# Fitting an antibody to a KfrB domain

A single tryptophan occurs in this bacterial KfrB domain-containing protein, on a strand at the site considered here. The site also offers a methionine, aliphatic side chains, a lysine and glycine-containing loops. The binder is an antibody Fv, with chains VH and VL each numbered sequentially.

Target sequence: MKQRVLVMNGQRLLQNEQGGQWATSKVDKAGVIKPGIYDIYLAGDADKAKTYAGVIVHADGVSVYQQVGKTLIKHAASDFAKVPGTGIDTSVSYEDGQAHSSSASVKQGRKLSR

Starting antibody: VH: EVQLVESGGGLVQPGRSLRLSCTASGFTFSNYDMSWVRQAPGKGLEWVAEIRDKDDNYHTEYAESVKGRFTISRDDSKSIVYLQMNSLRTEDTALYYCTRAGFGSGIVGEDDDDNKDVWGKGTTVTVSS VL: DIQMTQSPSSVSASVGDRVTITCRASQSIDELLNWYQQKPGKAPKLLIYAASFLQSGVPSRFSGSGSGTDFTLTISSLQPEDFASYFCQQGLKYPSTFGGGTKVEME

Co-folded model of the target and the binder:
Amino acid sequence: MKQRVLVMNGQRLLQNEQGGQWATSKVDKAGVIKPGIYDIYLAGDADKAKTYAGVIVHADGVSVYQQVGKTLIKHAASDFAKVPGTGIDTSVSYEDGQAHSSSASVKQGRKLSR
Amino acid sequence: EVQLVESGGGLVQPGRSLRLSCTASGFTFSNYDMSWVRQAPGKGLEWVAEIRDKDDNYHTEYAESVKGRFTISRDDSKSIVYLQMNSLRTEDTALYYCTRAGFGSGIVGEDDDDNKDVWGKGTTVTVSS
Amino acid sequence: DIQMTQSPSSVSASVGDRVTITCRASQSIDELLNWYQQKPGKAPKLLIYAASFLQSGVPSRFSGSGSGTDFTLTISSLQPEDFASYFCQQGLKYPSTFGGGTKVEME
């Protein structure tokens, strides 16, 4: 089942495809996620030899989705001791198969580009 | 019922100040970002300013035409949004609407009032010498 | 600032007509475009968000399409209550600029 995130007006809309149409199932704060549509169903699996820096656009009990430049990266939630928060700019690296995350300070006034 | 009521408009001379208020009722005010949109007589809509809720530390943004002159603020305990307008110009003459975003925080509910935009009736500001 | 250009500025139409209104952004806004309806003497109301999603309670005769810079609002069969002004608004970057509007009036 396809799932995406729509960010508009400071809000993050979690959407699922139902009958060929998108329907919103949850709304929360966007944090520092820029406005846009994030097709998390198309995210590529993380290469554990790399370090990824970018904002977490969605996390559930199975996966953590990170926007890195123009690319969506999918991490396994089970690889984290603690799943990073949605809407937070995050660095993810791997050691012995375990994901380690650190967050940057949230920057004021960056939800829409100036 | 969800309601926004603007007040504080009037006739002022260029260079003077005016403070608009928008009183909200019928919804959890602290969960919503709030905005001001204006409409000059016989003209289109112009976005003026926005203030985010407490979770975004009340972040504000402004149209370039009002930056440095206008200040948006909110008082969540009173459910009021303000627009302080300084150094008013004739081109600021407009009907000023207070607006609420169409999406609140939380699980998408069945209540239409939580999932639609809300606009007040507006308050008129006339800047004329 | 992202400039939003609407066309036409006005259209004369009859009940039952198909009406098409366009909006063009000066740079790509992906699909982050709202359409509003404003009846005379009333506040605007949102019809369509994110280019193609109908707001709750909006009749299915309204539809939106487009991405990038070119967007269309369509009324498939105009009804008496649809004579109004229509505005697009981009939601990608501050300031959240509106188009100049399109007035749909009775022929």

All structures are computed, and every verdict on binding comes from prediction rather than measurement. Each design is built from and compared with the template, the best sequence so far.

Initially, VH Asp33, Asp53 and Asp56 form salt bridges with target Lys29, while CDR-H3 lies along target Thr24 to Val27. VL Leu32 rests against target Met8, Pro35 and Gly36, and VL Phe53 meets the target's tryptophan, Trp22.

## Design 1: CDR-L3

The variant carrying VL Lys93→Trp and Tyr94→Val is predicted to be a far weaker binder than the template. Originally, Lys93 has no lasting target contact and Tyr94 only grazes target Arg114. The variant cannot be placed reliably, and such sparse contacts do not explain the loss. Neither mutation is kept.

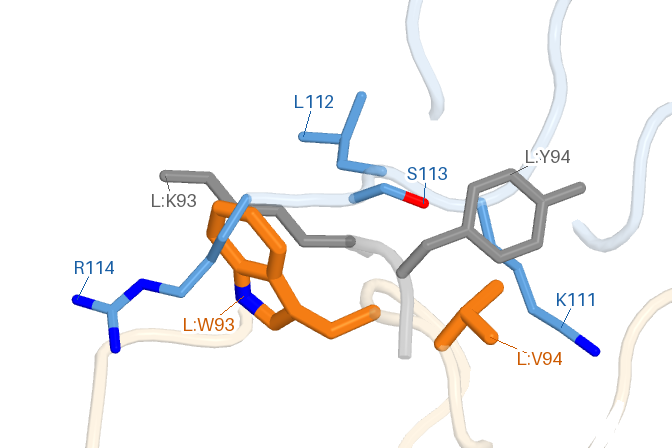
VL Lys93→Trp and Tyr94→Val are shown with target Lys111 to Arg114, old side chains in gray, new ones in orange and target residues in blue. Each close-up shows one of several predicted models, with close polar atoms joined by dashes; the text goes by what most predictions agree on, which may be fewer bonds.

## Design 2: VL framework and CDR-L3

In the presence of VL Tyr49→Asn and Leu92→Ile, predicted binding is greatly diminished. In the template, framework Tyr49 brushes target Thr24, and Leu92 lies against target Pro35. Removing a ring or moving a branch point may spoil the fit, but the variant's position is too uncertain to tell. The template stands.

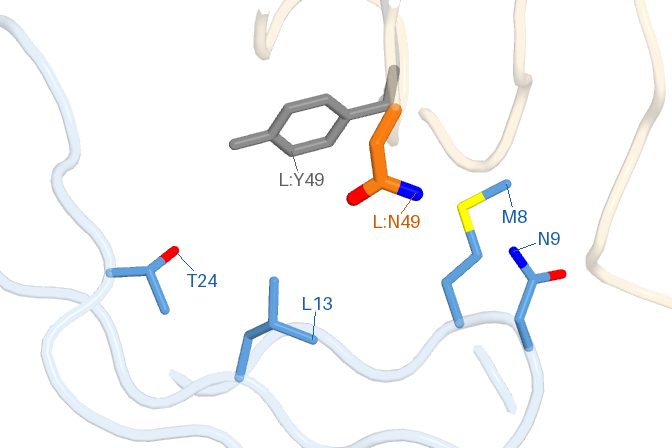
VL Tyr49→Asn is shown with target Met8, Asn9, Leu13 and Thr24.

## Design 3: CDR-L2 and CDR-L3

Once VL Ser52→Glu and Gly91→Asp are made, the modelled interaction is severely undermined. Ser52 has no consistent partner, whereas Gly91 lightly touches target Met8 and Pro35. A carboxylate may be hard to accommodate beside these nonpolar residues, although no dependable model of the new complex confirms this. Both mutations are discarded.

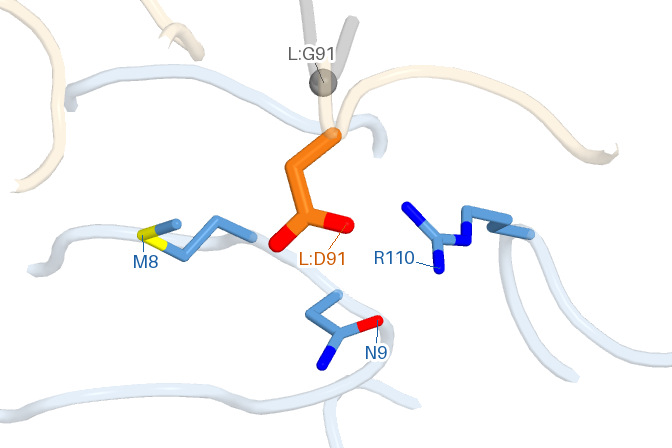
VL Gly91→Asp is shown with target Met8, Asn9 and Arg110.

## Design 4: CDR-H3

For VH Gly106→Met with Ile107→Asp, predicted affinity is far higher than the template's. Gly106 makes a backbone-to-backbone hydrogen bond with target Val27, and Met106 instead packs against that valine. Ile107 skims target Ser25 and Lys26, while Asp107 holds no regular contact.

The gain could reflect the new nonpolar packing or the replacement of a little-used hydrophobic side chain with one suited to water. This design becomes the template.

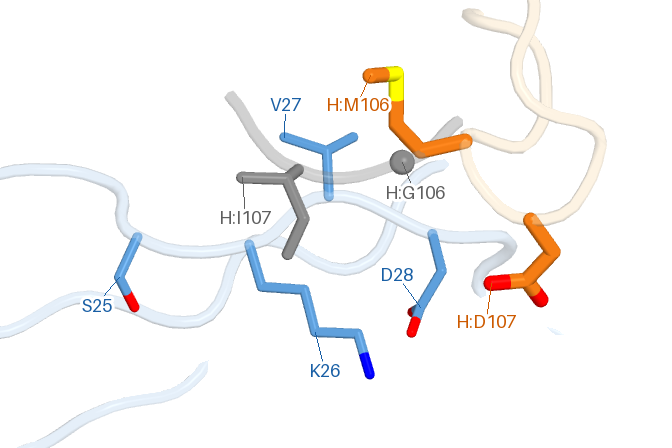
VH Gly106→Met and Ile107→Asp are shown with target Ser25 to Asp28.

## Design 5: CDR-H2 and CDR-H3

Once VH Asp56→Val and Asp107→His are in the sequence, affinity is expected to be higher. Asp56, which by now only grazes target Val32, gives way to a valine nestled against target Gly31 and Val32, a plausible match for this nonpolar loop. His107 contacts target Ser25 and hydrogen-bonds to its backbone.

The antibody also shifts. VH Arg52 gains a hydrogen bond to the target Gly31 backbone, VH Ala101 meets target Asn9, and VH Phe103 meets target Met8, while VL Asn34 loses its hydrogen bond to target Asn9. Neither mutation can take sole credit, and both are carried forward.

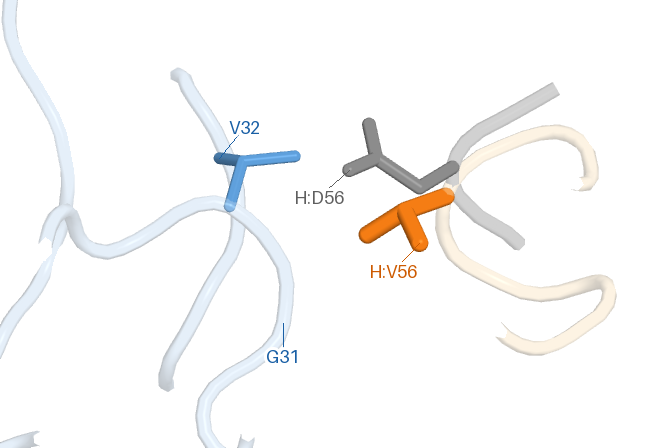
VH Asp56→Val is shown with target Gly31 and Val32.

## Design 6: CDR-L1 and CDR-L3

Built with VL Leu32→Ile and Leu92→Gly, this variant is the weaker predicted binder. Leu32 spans target Leu6, Met8, Pro35, Gly36 and Ile37, but isoleucine misses Pro35 and Ile37. Gly92 also surrenders most contact with target Pro35, and VL Asn34 no longer packs against target Met8. Poorer coverage of this hydrophobic patch is the likely cost, and the template is retained.

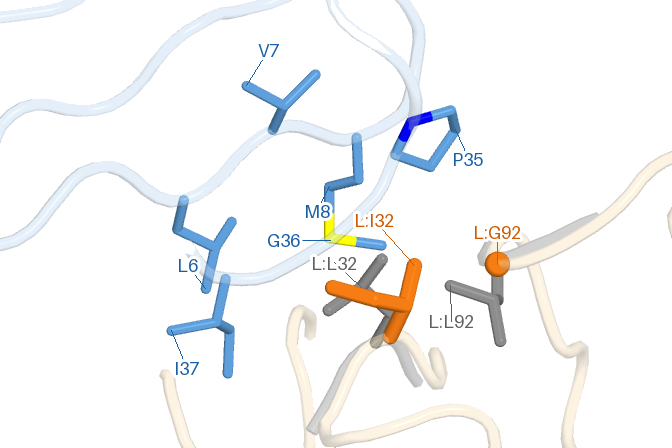
VL Leu32→Ile and Leu92→Gly are shown with target Leu6 to Met8 and Pro35 to Ile37.

## Design 7: CDR-H1 and CDR-H2

With VH Asn31→Asp and Val56→Ile present, computed binding appears essentially unaffected. Asp31 turns a glancing contact with target Lys29 into a salt bridge, and Ile56 covers target Gly31 and Val32 as valine does. The ion pair may only repay the cost of shedding water. Neither mutation is adopted.

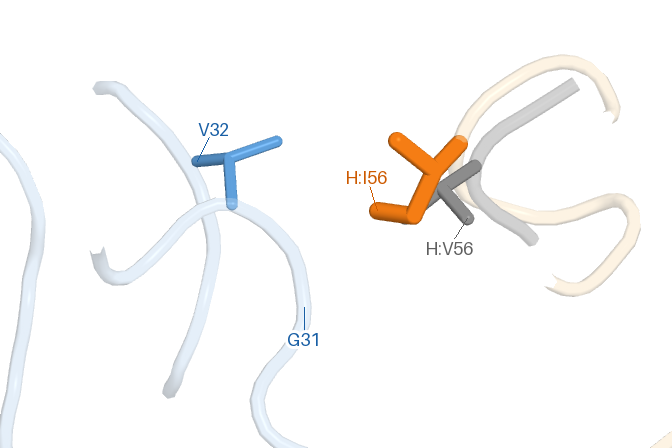
VH Val56→Ile is shown with target Gly31 and Val32.

## Design 8: CDR-L1 and CDR-L2

Making VL Leu32→Met and Phe53→Trp sharply weakens the predicted interaction. Met32 keeps leucine's other partners but loses target Pro35, and packing between VL Asn34 and target Met8 disappears. Trp53 retains target Gln15 and Trp22 and adds Ala23.

The losses echo design 6, suggesting that leucine's shape matters, though the bulkier ring at VL position 53 may share the blame. The template is unchanged.

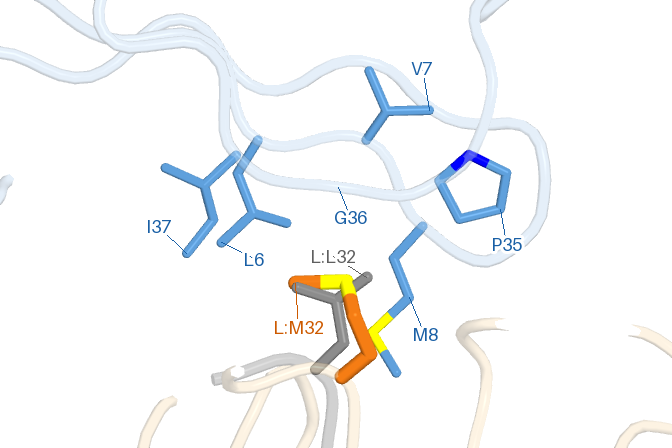
VL Leu32→Met is shown with target Leu6 to Met8 and Pro35 to Ile37.

## Design 9: CDR-L1

With VL Leu33→Ile and Asn34→Ser, predicted affinity is similar to the template's. Either residue at position 33 scarcely reaches target Met8. The smaller Ser34 trades asparagine's packing against Met8 for light contact with target Met8 and Asn9. Elsewhere, VH Asn31 gains packing and a hydrogen bond with target Lys29, perhaps compensating. The mutations are set aside.

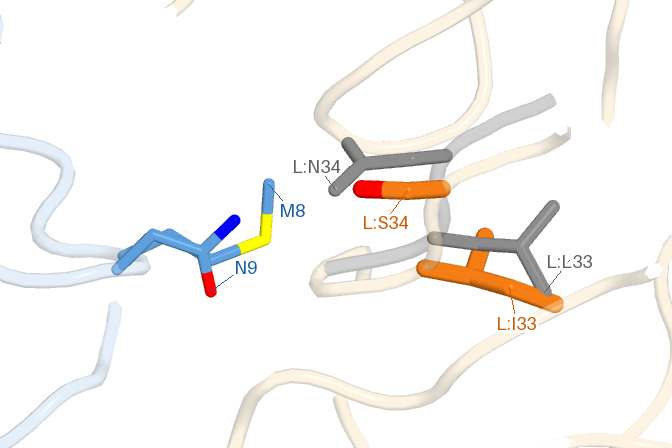
VL Leu33→Ile and Asn34→Ser are shown with target Met8 and Asn9.

## Design 10: CDR-H1, CDR-H3 and CDR-L2

Once VH Asp33→Thr, Met106→Gly and His107→Asp join VL Phe53→Leu in the sequence, affinity is expected to rise. VH Thr33, like aspartate, just brushes target Asn9 and Gly10. VH positions 106 and 107 release target Val27 and Ser25, and VL Leu53 keeps target Trp22 but loses Gln15.

Elsewhere, VH Arg52 settles against target Gly10 and VL Tyr49 hydrogen-bonds to target Thr24. The VH Asp53 salt bridge to target Lys29 disappears, as does VL Ala50 packing against target Leu6. These mixed changes do not clearly explain the gain, but VH Met106 and His107 are evidently dispensable in this combination. All four mutations enter the template.

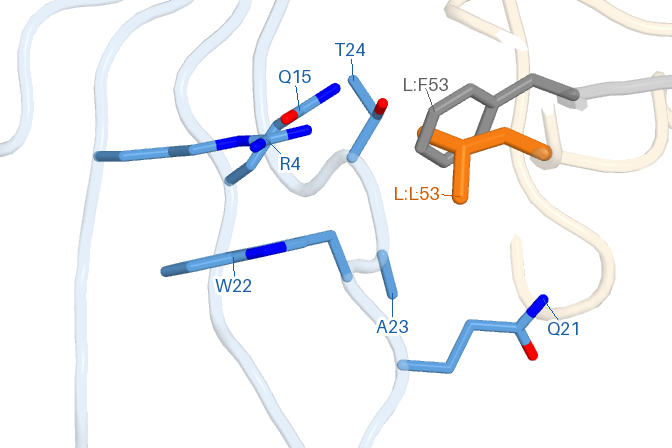
VL Phe53→Leu is shown with target Arg4, Gln15 and Gln21 to Thr24.

## Design 11: CDR-H2

The VH Arg52→Leu and Asp53→Tyr variant is predicted to bind about as strongly as the template. Leu52 loses arginine's hydrogen bond to target Gly31 and most contact with Gly10. Tyr53 stays against target Lys29, covers Gly10, and hydrogen-bonds to the backbones of Gly10, Ala30 and Gly31.

VH Asn31 and Asp55 also gain contacts with target Lys29, and VH Thr33 bonds to the target Asn9 backbone. Tyrosine seems to take over its neighbour's role. The template stays.

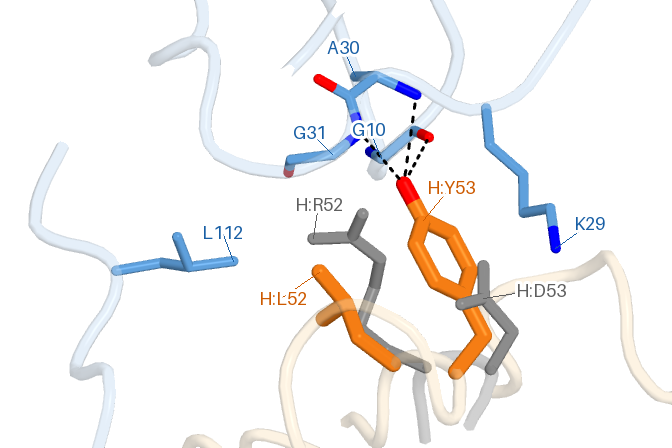
VH Arg52→Leu and Asp53→Tyr are shown with target Gly10 and Lys29 to Gly31.

## Design 12: CDR-H1 and VL framework

In the presence of VH Thr33→Asp and VL Tyr49→Phe, modelled binding is diminished. Asp33, like threonine, makes only faint contact with target Gly10. Phe49 still covers target Leu13 but, lacking a hydroxyl, loses the hydrogen bond to target Thr24.

Although VL Ala50 regains target Leu6, VH Arg52, VH Phe103 and VL Leu53 lose packing against target Gly10, Leu13 and Trp22, respectively. The missing hydroxyl or the restored charge could be responsible, and neither mutation is kept.

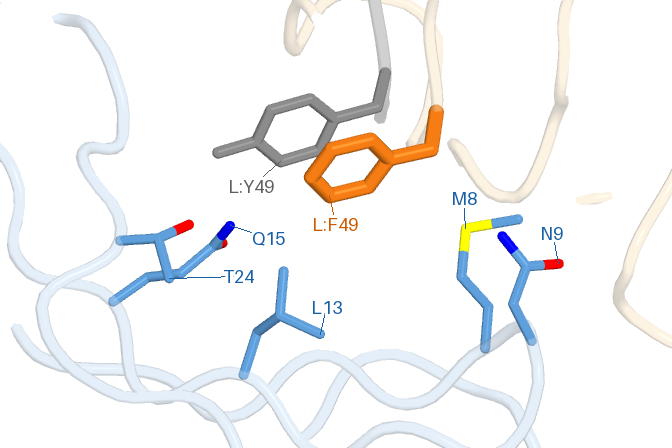
VL Tyr49→Phe is shown with target Met8, Leu13, Gln15 and Thr24.

## Design 13: CDR-H1

Once VH Asn31→Lys and Thr33→Tyr are made, the predicted interaction is undermined. Both positions previously make only marginal contact. Lys31 now forms a backbone hydrogen bond with target Lys29, while Tyr33 lies against target Gly10 and Lys29 and bonds to the Gly31 backbone.

Other gains include the VH Asp53 salt bridge to target Lys29, yet VH Arg52, Ala101 and Phe103 lose packing against target Gly10, Asn9 and Leu13, respectively. The large ring may displace useful contacts, or the two lysines may repel each other. The template is retained.

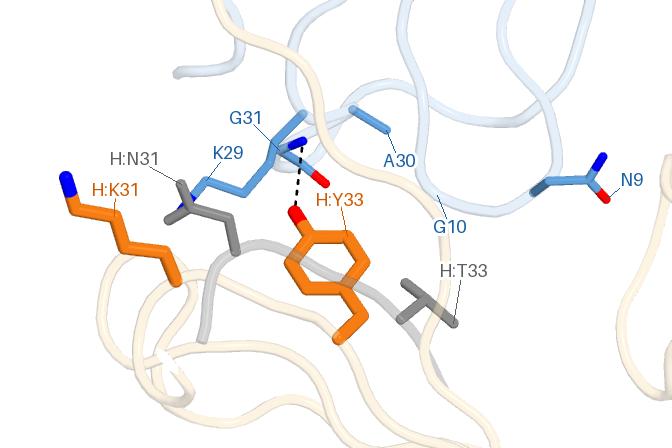
VH Asn31→Lys and Thr33→Tyr are shown with target Asn9, Gly10 and Lys29 to Gly31.

## Design 14: CDR-H1, CDR-H2 and CDR-H3

For VH Tyr32→His, Arg52→Tyr, Asp55→Tyr and Ser105→Lys together, computed affinity is similar to the template's. Position 32 still grazes target Gln11. Tyr52 keeps target Gly10 and reaches Leu112 but loses the hydrogen bond to Gly31. Tyr55 replaces a salt bridge to target Lys29 with packing, and Lys105 exchanges a hydrogen bond to the target Thr24 backbone for packing against Thr24 and Ser25.

The antibody shifts, bringing VH His59 against target Leu112 and VL Lys93 and Tyr94 against target Arg114, while VL Leu53 leaves target Trp22. Gains and losses apparently balance, and the template stands.

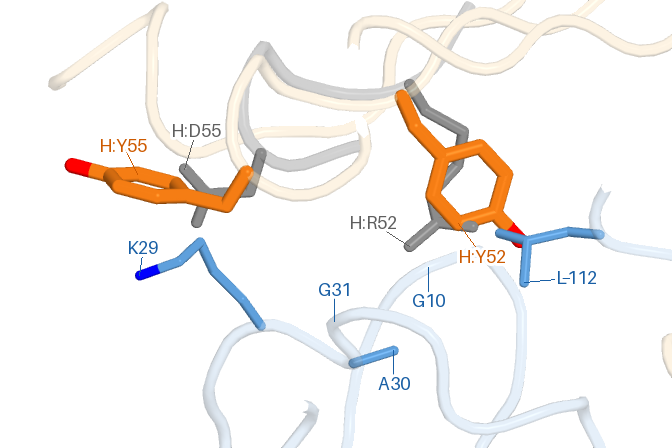
VH Arg52→Tyr and Asp55→Tyr are shown with target Gly10, Lys29 to Gly31 and Leu112.

## What the target asks of a binder

Design 10 is the best overall, with a confidently modelled interface and far stronger predicted binding than the starting antibody. Its net mutations are VH Asp33→Thr, Asp56→Val and Ile107→Asp, and VL Phe53→Leu.

Final antibody: VH: EVQLVESGGGLVQPGRSLRLSCTASGFTFSNYTMSWVRQAPGKGLEWVAEIRDKDVNYHTEYAESVKGRFTISRDDSKSIVYLQMNSLRTEDTALYYCTRAGFGSGDVGEDDDDNKDVWGKGTTVTVSS VL: DIQMTQSPSSVSASVGDRVTITCRASQSIDELLNWYQQKPGKAPKLLIYAASLLQSGVPSRFSGSGSGTDFTLTISSLQPEDFASYFCQQGLKYPSTFGGGTKVEME

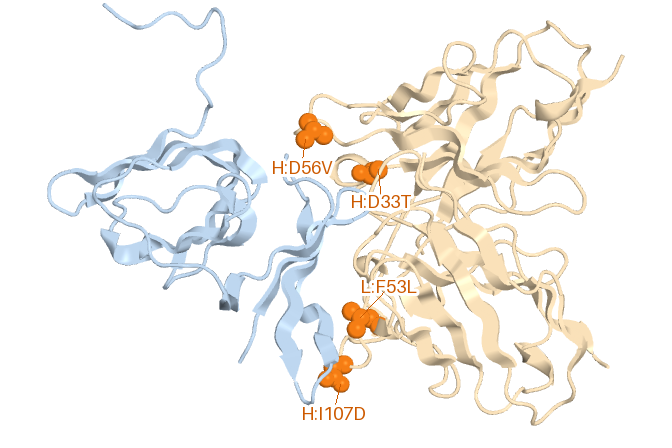
The whole final complex is shown with the target in pale blue, the antibody in pale orange and side chains that differ from the start as orange spheres.

The predictions favor close nonpolar coverage around target Met8 and Pro35, with leucine at VL 32 and phenylalanine at VH 103. They also favor tyrosine at VL 49, pairing a ring for target Leu13 with a hydroxyl for Thr24. Leucine at VL 53 suffices against target Trp22, and valine or isoleucine at VH 56 suits target Gly31 and Val32. In the best model, VH Arg52 bonds to that loop's backbone and VH Asp55 pairs with target Lys29, although tyrosine-containing alternatives fare similarly.

Because every design combines mutations, these preferences remain inferences. Extra salt bridges to target Lys29 bring no evident predicted benefit. The predictions favor avoiding bulk or negative charge at VH 33, reshaping of VL Leu32, replacement of VL Tyr49 and disturbance of VL positions 91 to 94.